# A nanobody interface on a tetratricopeptide repeat protein

The starting design is a 116-residue nanobody that sits against a mostly helical surface of a tetratricopeptide repeat protein from *Phocaeicola plebeius*. All structures and effects on binding described here are computed, not measured.

Target sequence: MDKVFACFSDAAKSGVLEAQYELVVCYRCGEGTEQDIRTAMYWYEKAADQGYLQAYQNMGIVYQNGLGDVPIDYDKAFICFKKAAEEESPDAYFCVGNCYLNGLGVDKNVKEAAAWFKKAAEKGEPDSMFHLAWMYQEGIGVEKNDELSEDYLYKAVKAGWEPAIKIMEEKD

Starting design: QVQLVESGGGLVRTGGSLRLSCAASGSSLKYSAVKWYRQAPGLQREWIATIAIYGFAEYASSVEGRFTGSRENEETVYLYLNNLEPEDTAVYYCEVRKLGSTKTYWGQGTQVTVSS

A model of the two together, with the target as the first chain:
């Protein structure tokens, strides 16, 4: 047993949040122990119980994509992202919006998707700005509006979003 | 300059399947919505699908559940046609508009013929 891993494990069991976070990395990546995604999920929950709500965001990603012997579960992913969104996280807002856009763990609803992307964009989340630029150009979930589309594309560029920057460079 | 080529059409029996391709030469479709249309002889061109840049897709009610769009690489967008019926016989076209552009591009079309 790796001595560093043993220290993280002992501290995590004693409730040290930073150790719980490190222990998740150990189990998720197989560092100092065999990879064990289900045990990583257990420690995500313990960290979330102590107010580390980023854990719900990370759990949502595991459920949405599947990892190790944790299968894809869109319903659980959506619940996790909704919990992460309670803390007004822009990343969580984007993830909830994406669930509505693609019907992942919730019925597809493009109007809800746009509303969640707007909340994320208001907090500076650039992927949501890029999504909204496209949605306004095509009239998806919103009334078609080329002016708003261009505004959101420009905002995504200002936020450093590489796909948006590349598009604007091609326009000259 | 963008040149669009539709391909994958052909003759198929009722209940059969085809895969249509919309490919760009000289440009990527990564950041472009691709719309599919079809035109039967003597009829107006009809919208049938929109395949978005993030995997989102919409379908006309006449093809929903039977046709599926897919993005499998940055240069080609596919439209899978399943459970084809004679009423699906038409020339199929793709239309592309890049994000942030006012220009729209069309291909030459690919013929789909569904026999009884």
């Amino acid at each position: 047993m790796d001595k560093v891993f043993a220290c993280f494990s002992d501290a995590a069991k004693s409730g040290v949040l930073e150790a719980q976070y490190e222990l998740v990395v150990c189990y998720r990546c197989g560092e100092g122990t065999e990879q064990d995604i289900r045990t990583a999920m257990y420690w995500y929950e313990k960290a979330a119980d102590q107010g580390y709500l980023q854990a719900y965001q990370n759990m949502g990603i595991v459920y949405q994509n599947g990892l190790g012997d944790v299968p894809i579960d869109y319903d659980k992913a959506f619940i996790c992202f909704k919990k992460a969104a309670e803390e007004e996280s822009p990343d969580a807002y984007f993830c909830v919006g994406n669930c509505y856009l693609n019907g992942l763990g919730v019925d597809k609803n493009v109007k809800e998707a746009a509303a969640w992307f707007k909340k994320a964009a208001e907090k500076g989340e650039p992927d949501s700005m890029f999504h909204l630029a496209w949605m306004y150009q095509e009239g998806i979930g919103v009334e078609k509006n080329d002016e708003l589309s261009e505004d959101y594309l420009y905002k995504a560029v200002k936020a450093g979003w590489e796909p948006a920057i590349k598009i604007m460079e091609e326009k000259d | 300059q963008v040149q669009l080529v539709e391909s994958g059409g052909g003759l198929v029996r009722t209940g059969g399947s085809l895969r249509l391709s919309c490919a760009a030469s000289g440009s990527s479709l990564k950041y472009s919505a691709v719309k599919w249309y079809r035109q039967a002889p003597g009829l107006q061109r009809e919208w049938i699908a929109t395949i978005a840049i993030y995997g989102f897709a919409e379908y006309a009610s006449s093809v929903e559940g039977r046709f599926t769009g897919s993005r499998e690489n940055e240069e080609t967008v596919y439209l899978y046609l399943n459970n084809l019926e004679p009423e699906d016989t038409a020339v199929y076209y793709c239309e592309v508009r890049k994000l942030g552009s006012t220009k729209t591009y069309w291909g030459q079309g690919t013929q789909v013929t569904v026999s009884s």

Numbering is sequential along each chain and follows no antibody scheme. All three binding loops meet the target. In CDR1, Y31 lies against a hydrophobic patch and K35 forms a salt bridge with target E138. In CDR2, A52, I53 and F56 gather around target W134, while Y54 rests on target F130 and H131. CDR3 places R97, L99 and G100 around target Q137.

## The CDR3 contact near target D146

Trial 1 makes the change R97->E, replacing an arginine that rests on target Q137, pairs with D146 and lies near the like-charged K144. Benchmarked against the starting design, the variant ranks far lower for predicted binding. It has no reliable pose. A carboxylate would probably be repelled by target D146, which may outweigh any attraction to K144.

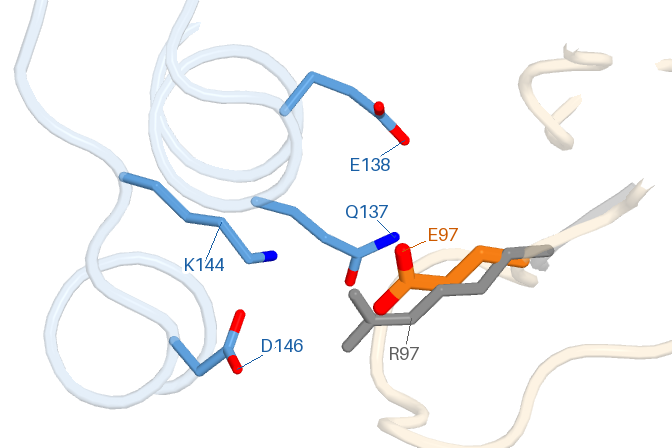
R97->E, with the old side chain in gray, the new one in orange, and target Q137, E138, K144 and D146 in blue. Dashes in these pictures mark polar contacts in a single prediction; the discussion ignores those that don't recur across predictions.

Trial 2 combines Y31->M + E58->K + R97->N. Besides the arginine, it replaces Y31, which contacts target F130, P163 and I167, and E58, which grazes target I140. Against the starting design, the combination is predicted to lose on binding by a wide margin. The binder cannot be placed with confidence. Losing the salt bridge to target D146 would fit trial 1, but the other changes may contribute.

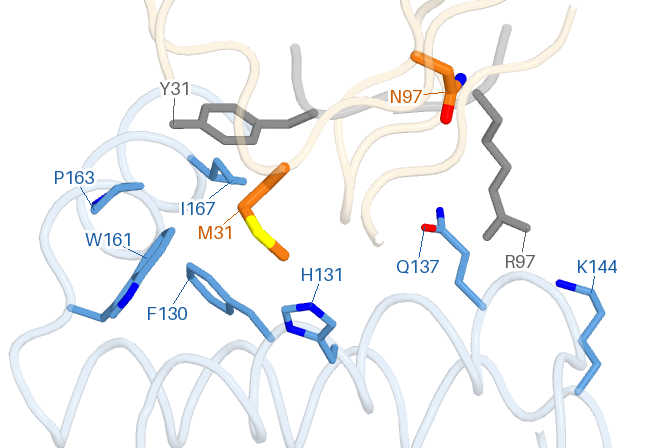
Y31->M and R97->N, with target residues including F130, Q137, K144, P163 and I167.

## The hydrophobic surface around target F130 and W134

Trial 3 introduces Y54->Q + F56->M + L99->H. Binder Y54 touches target F130 and H131, binder F56 covers target L101, K108, V110, W134 and I140, and binder L99 nestles among target F130, A133, W134, Q137 and I167. Modelled binding worsens sharply relative to the start. No dependable pose emerges. Histidine may be too polar for the leucine's site, although two aromatic rings disappear at the same time.

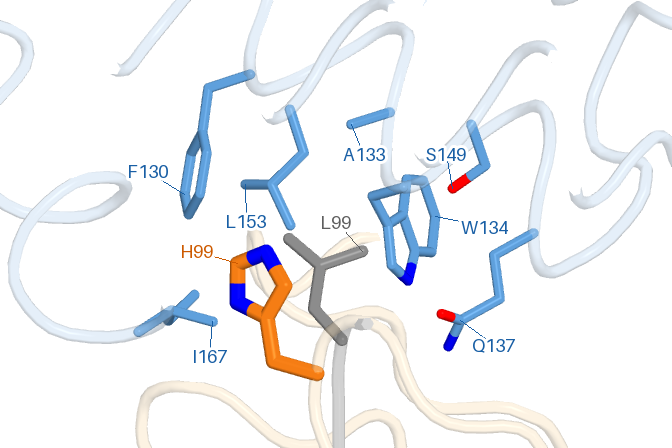
L99->H, with the variant laid onto the earlier design's pose, near target F130, A133, W134 and I167.

Trial 4, I53->Y + Y54->Q + L99->Q, alters two of the same positions along with I53, which leans on target W134. The prediction is that these changes may leave the binder far less potent at binding than the starting design. Its placement is uncertain. Polar glutamines plausibly cover this nonpolar surface poorly, but no single change is isolated.

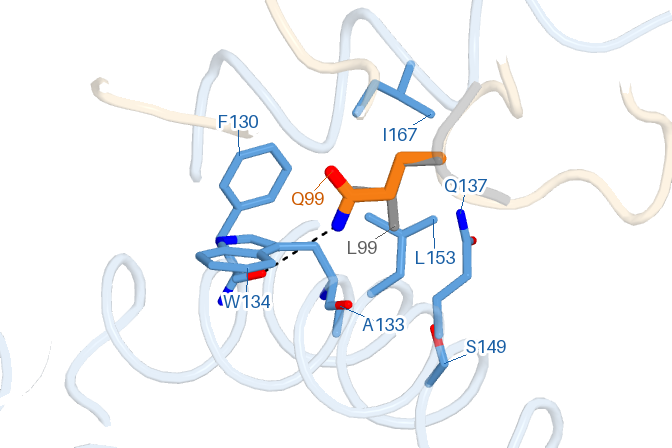
L99->Q among target F130, A133, W134, Q137, S149, L153 and I167.

In trial 5, A33->M + G55->N + F56->M replaces the broadly contacting F56, an alanine lying against target E138 and a glycine that brushes target N102. The set makes computed binding weaker, so the starting design remains the best so far. Without a trustworthy pose, crowding at the two small positions cannot be distinguished from loss of the ring.

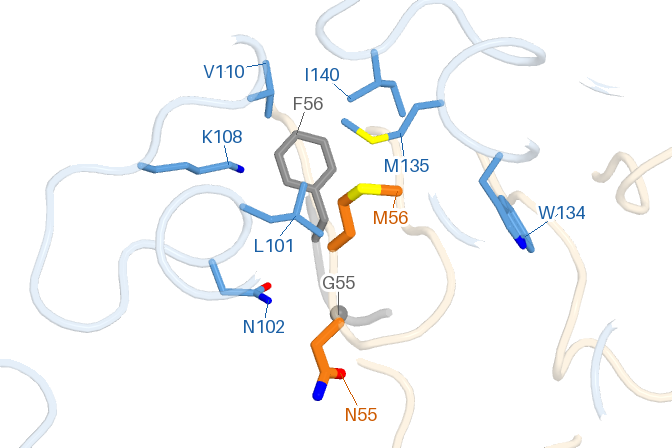
F56->M and G55->N, with target residues including L101, N102, K108, V110, W134 and I140.

Trial 6 tests Y54->N alone, removing the ring that rests on target F130 and H131. The change seems to enhance predicted affinity and is carried forward. N54 now contacts target W134. Nearby, binder I53 gains contact with target F130 as binder Y31 loses it, and binder E58 settles against target I140. The smaller side chain may let CDR2 seat more comfortably.

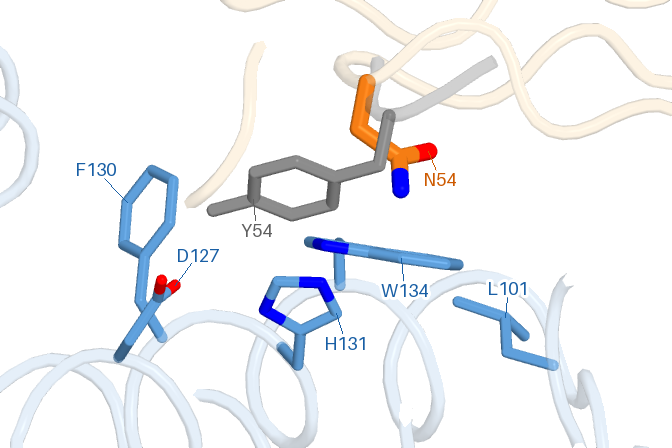
Y54->N beside target L101, D127, F130, H131 and W134.

## CDR3 and the acidic rim

Trial 7 makes the change T102->R, at a threonine with no consistent target contact. Compared with the best design so far, the variant ranks higher for predicted binding, and R102 is kept. The arginine forms salt bridges with target E147 and E150. Its length and positive charge probably let it engage an acidic stretch of helix beyond the reach of threonine.

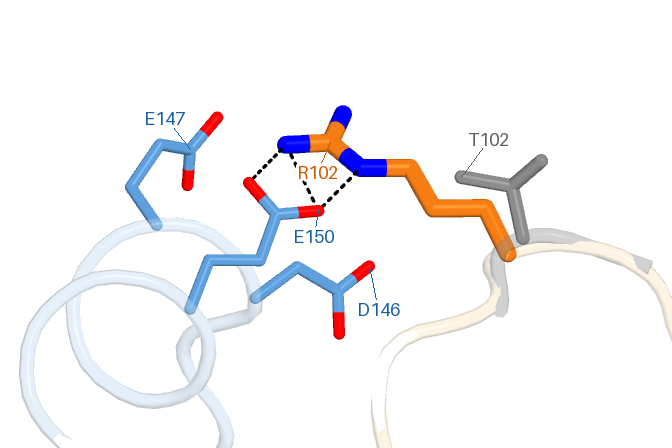
T102->R with target D146, E147 and E150.

Trial 8 combines A33->T + S101->R + K103->E. Beforehand, A33 touches target E138, S101 hydrogen-bonds to target D172, and K103 has no regular partner. Against the best design so far, the set likely ties on modelled binding and is not retained. T33 adds a hydrogen bond to target E138, while R101 pairs with target D172 and bonds to the E170 backbone. Binder K98 loses its own bond to that backbone, and binder E58 leaves target I140, so gains and losses may cancel.

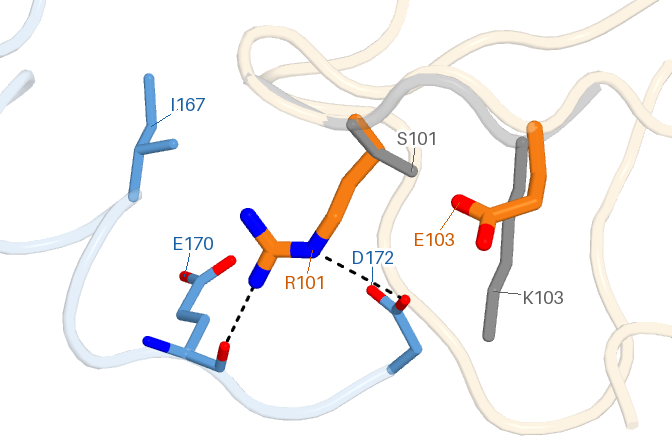
S101->R and K103->E with target I167, E170 and D172.

Trial 9, K98->F, replaces the lysine that hydrogen-bonds to the backbone of target E170. Predicted binding worsens, and the lysine stays. F98 only skims target Q137. Binder L99 loses contact with target Q137 and binder E58 with target I140, although Y31 regains target F130. The ring cannot donate the lysine's hydrogen bond and probably suits this polar edge poorly.

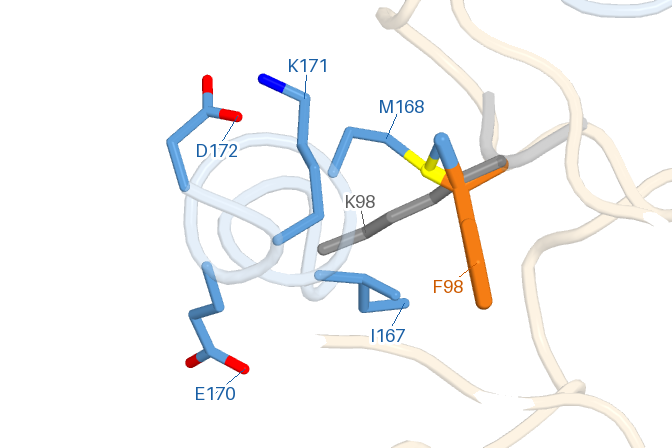
K98->F with target I167, M168, E170, K171 and D172.

In trial 10, Y105->F removes the hydroxyl from a residue that makes no lasting contact with the target. The variant is expected to bind about as potently as the best design so far and is not adopted. F105 also lacks a stable contact, which probably explains why the hydroxyl matters little.

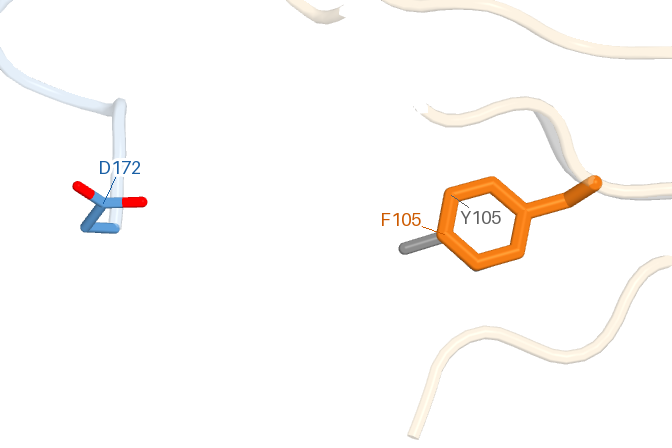
Y105->F shown with target D172.

## The central helix, from target F130 to E138

Trial 11 introduces F56->A + L99->T + G100->F. Binder F56 and L99 both contact target W134 and its surroundings, with L99 now also reaching target L153, and the G100 backbone hydrogen-bonds to target Q137. The changes make computed binding much weaker and are dropped. No reliable pose is found. Shrinking two hydrophobic side chains and adding bulk at the glycine could each be responsible.

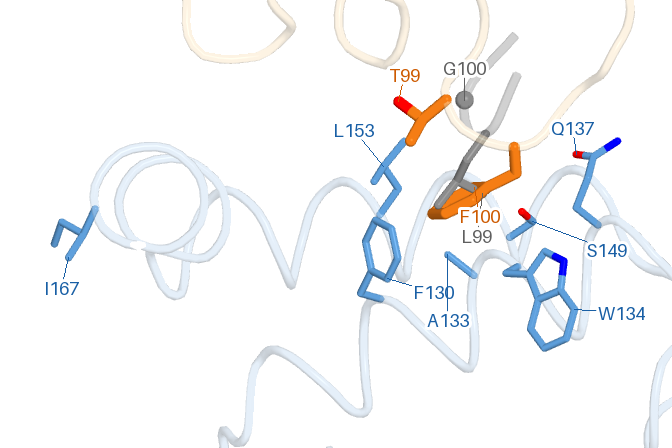
L99->T and G100->F among target F130, A133, W134, Q137, S149, L153 and I167.

Trial 12 combines A33->T + I53->F + A57->T. A33 rests on target E138, I53 lies against target F130 and W134, and A57 has no consistent partner. Together the changes appear to enhance predicted affinity, and all three are carried forward.

T33 hydrogen-bonds to target W134 while still touching E138, F53 keeps the isoleucine's two aromatic partners, and T57 makes a backbone hydrogen bond with target K108. Binder Y31 regains target F130, and binder K98 trades its hydrogen bond to the target E170 backbone for one to Q137. Meanwhile, binder E58 leaves target I140 and binder K30 approaches the like-charged target K166. Aromatic packing and the added hydrogen bonds may both help, but their shares cannot be separated.

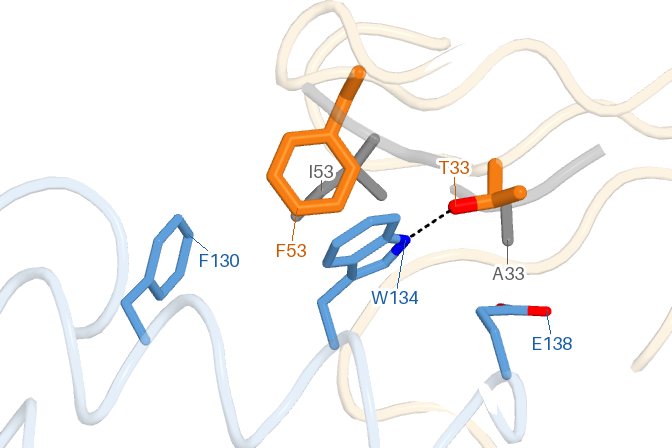
I53->F and A33->T with target F130, W134 and E138.

Trial 13, T33->Q, lengthens the residue that bonds to target W134 and touches E138. Benchmarked against the best design so far, it ranks lower for modelled binding, so T33 stays. Q33 keeps both interactions, and binder K30 moves away from target K166, so the contacts do not explain the result. A longer, more flexible side chain may cost more to hold in place.

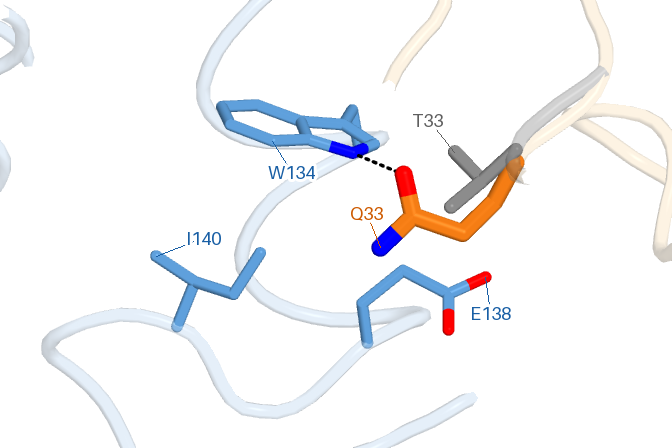
T33->Q beside target W134, E138 and I140.

Trial 14 makes the change N54->I, where the asparagine contacts target W134. Against the best design so far, it likely ties on predicted binding, and N54 is retained. I54 touches target F130, H131 and W134, while binder Y31 loses target F130. Read with trial 6, this suggests that being smaller than tyrosine matters more here than polarity. Glutamine at this position appears only alongside other changes, so it does not test the idea.

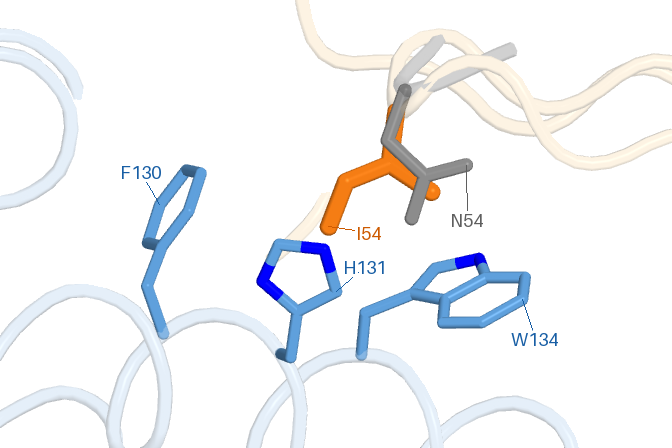
N54->I beside target F130, H131 and W134.

Trial 15, G100->E, adds a side chain where the glycine backbone hydrogen-bonds to target Q137 and K171. Computed binding worsens greatly, and the glycine stays. E100 hydrogen-bonds to target S149 and the E150 backbone and presses against E150 and L153, bringing two negative charges together. The glycine's bonds disappear, as does a salt bridge between binder K98 and target E170. Repulsion and these losses probably outweigh the gains, which include hydrogen bonds from binder N54 and F56 to target H131 and N102, respectively.

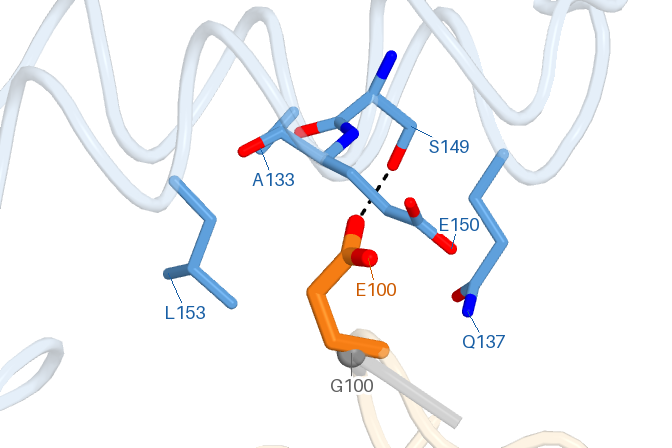
G100->E with target A133, Q137, S149, E150 and L153.

## The whole interface

The best design overall comes from trial 12 and carries A33->T + I53->F + Y54->N + A57->T + T102->R. Its predicted binding is far better than that of the start, and its interface is modelled with confidence.

Final design: QVQLVESGGGLVRTGGSLRLSCAASGSSLKYSTVKWYRQAPGLQREWIATIAFNGFTEYASSVEGRFTGSRENEETVYLYLNNLEPEDTAVYYCEVRKLGSRKTYWGQGTQVTVSS

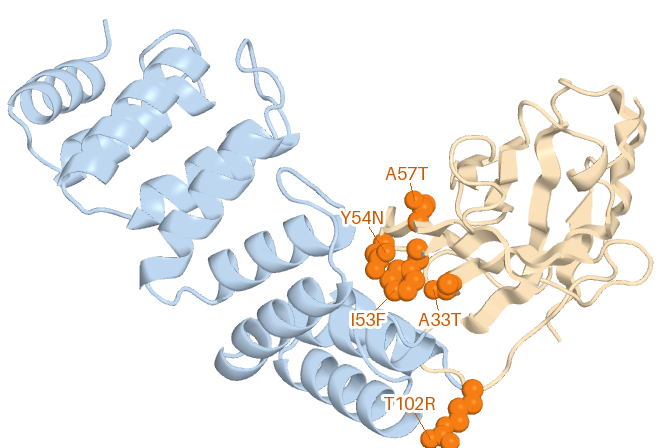
The final complex, with the target in pale blue, the binder in pale orange and the side chains that differ from the start as orange spheres.

The predictions favor a binder that covers target F130, W134 and their neighbors with hydrophobic side chains, here Y31, F53, F56 and L99. Every variant replacing F56 or L99 fares worse, although each also carries other changes. Beside this core, the predictions favor a compact residue such as threonine at binder position 33, and asparagine or isoleucine at position 54.

Around the core, they favor positive charges facing target acids: binder K35 with target E138, R97 with D146, K98 with E170, and R102 with E150. Binder T57 and G100 supply backbone hydrogen bonds. The choices to avoid are glutamate at binder position 97 or 100, phenylalanine at 98, glutamine at 33 and the bulky tyrosine at 54. Additional contacts do not by themselves improve predicted binding, particularly when they displace existing ones.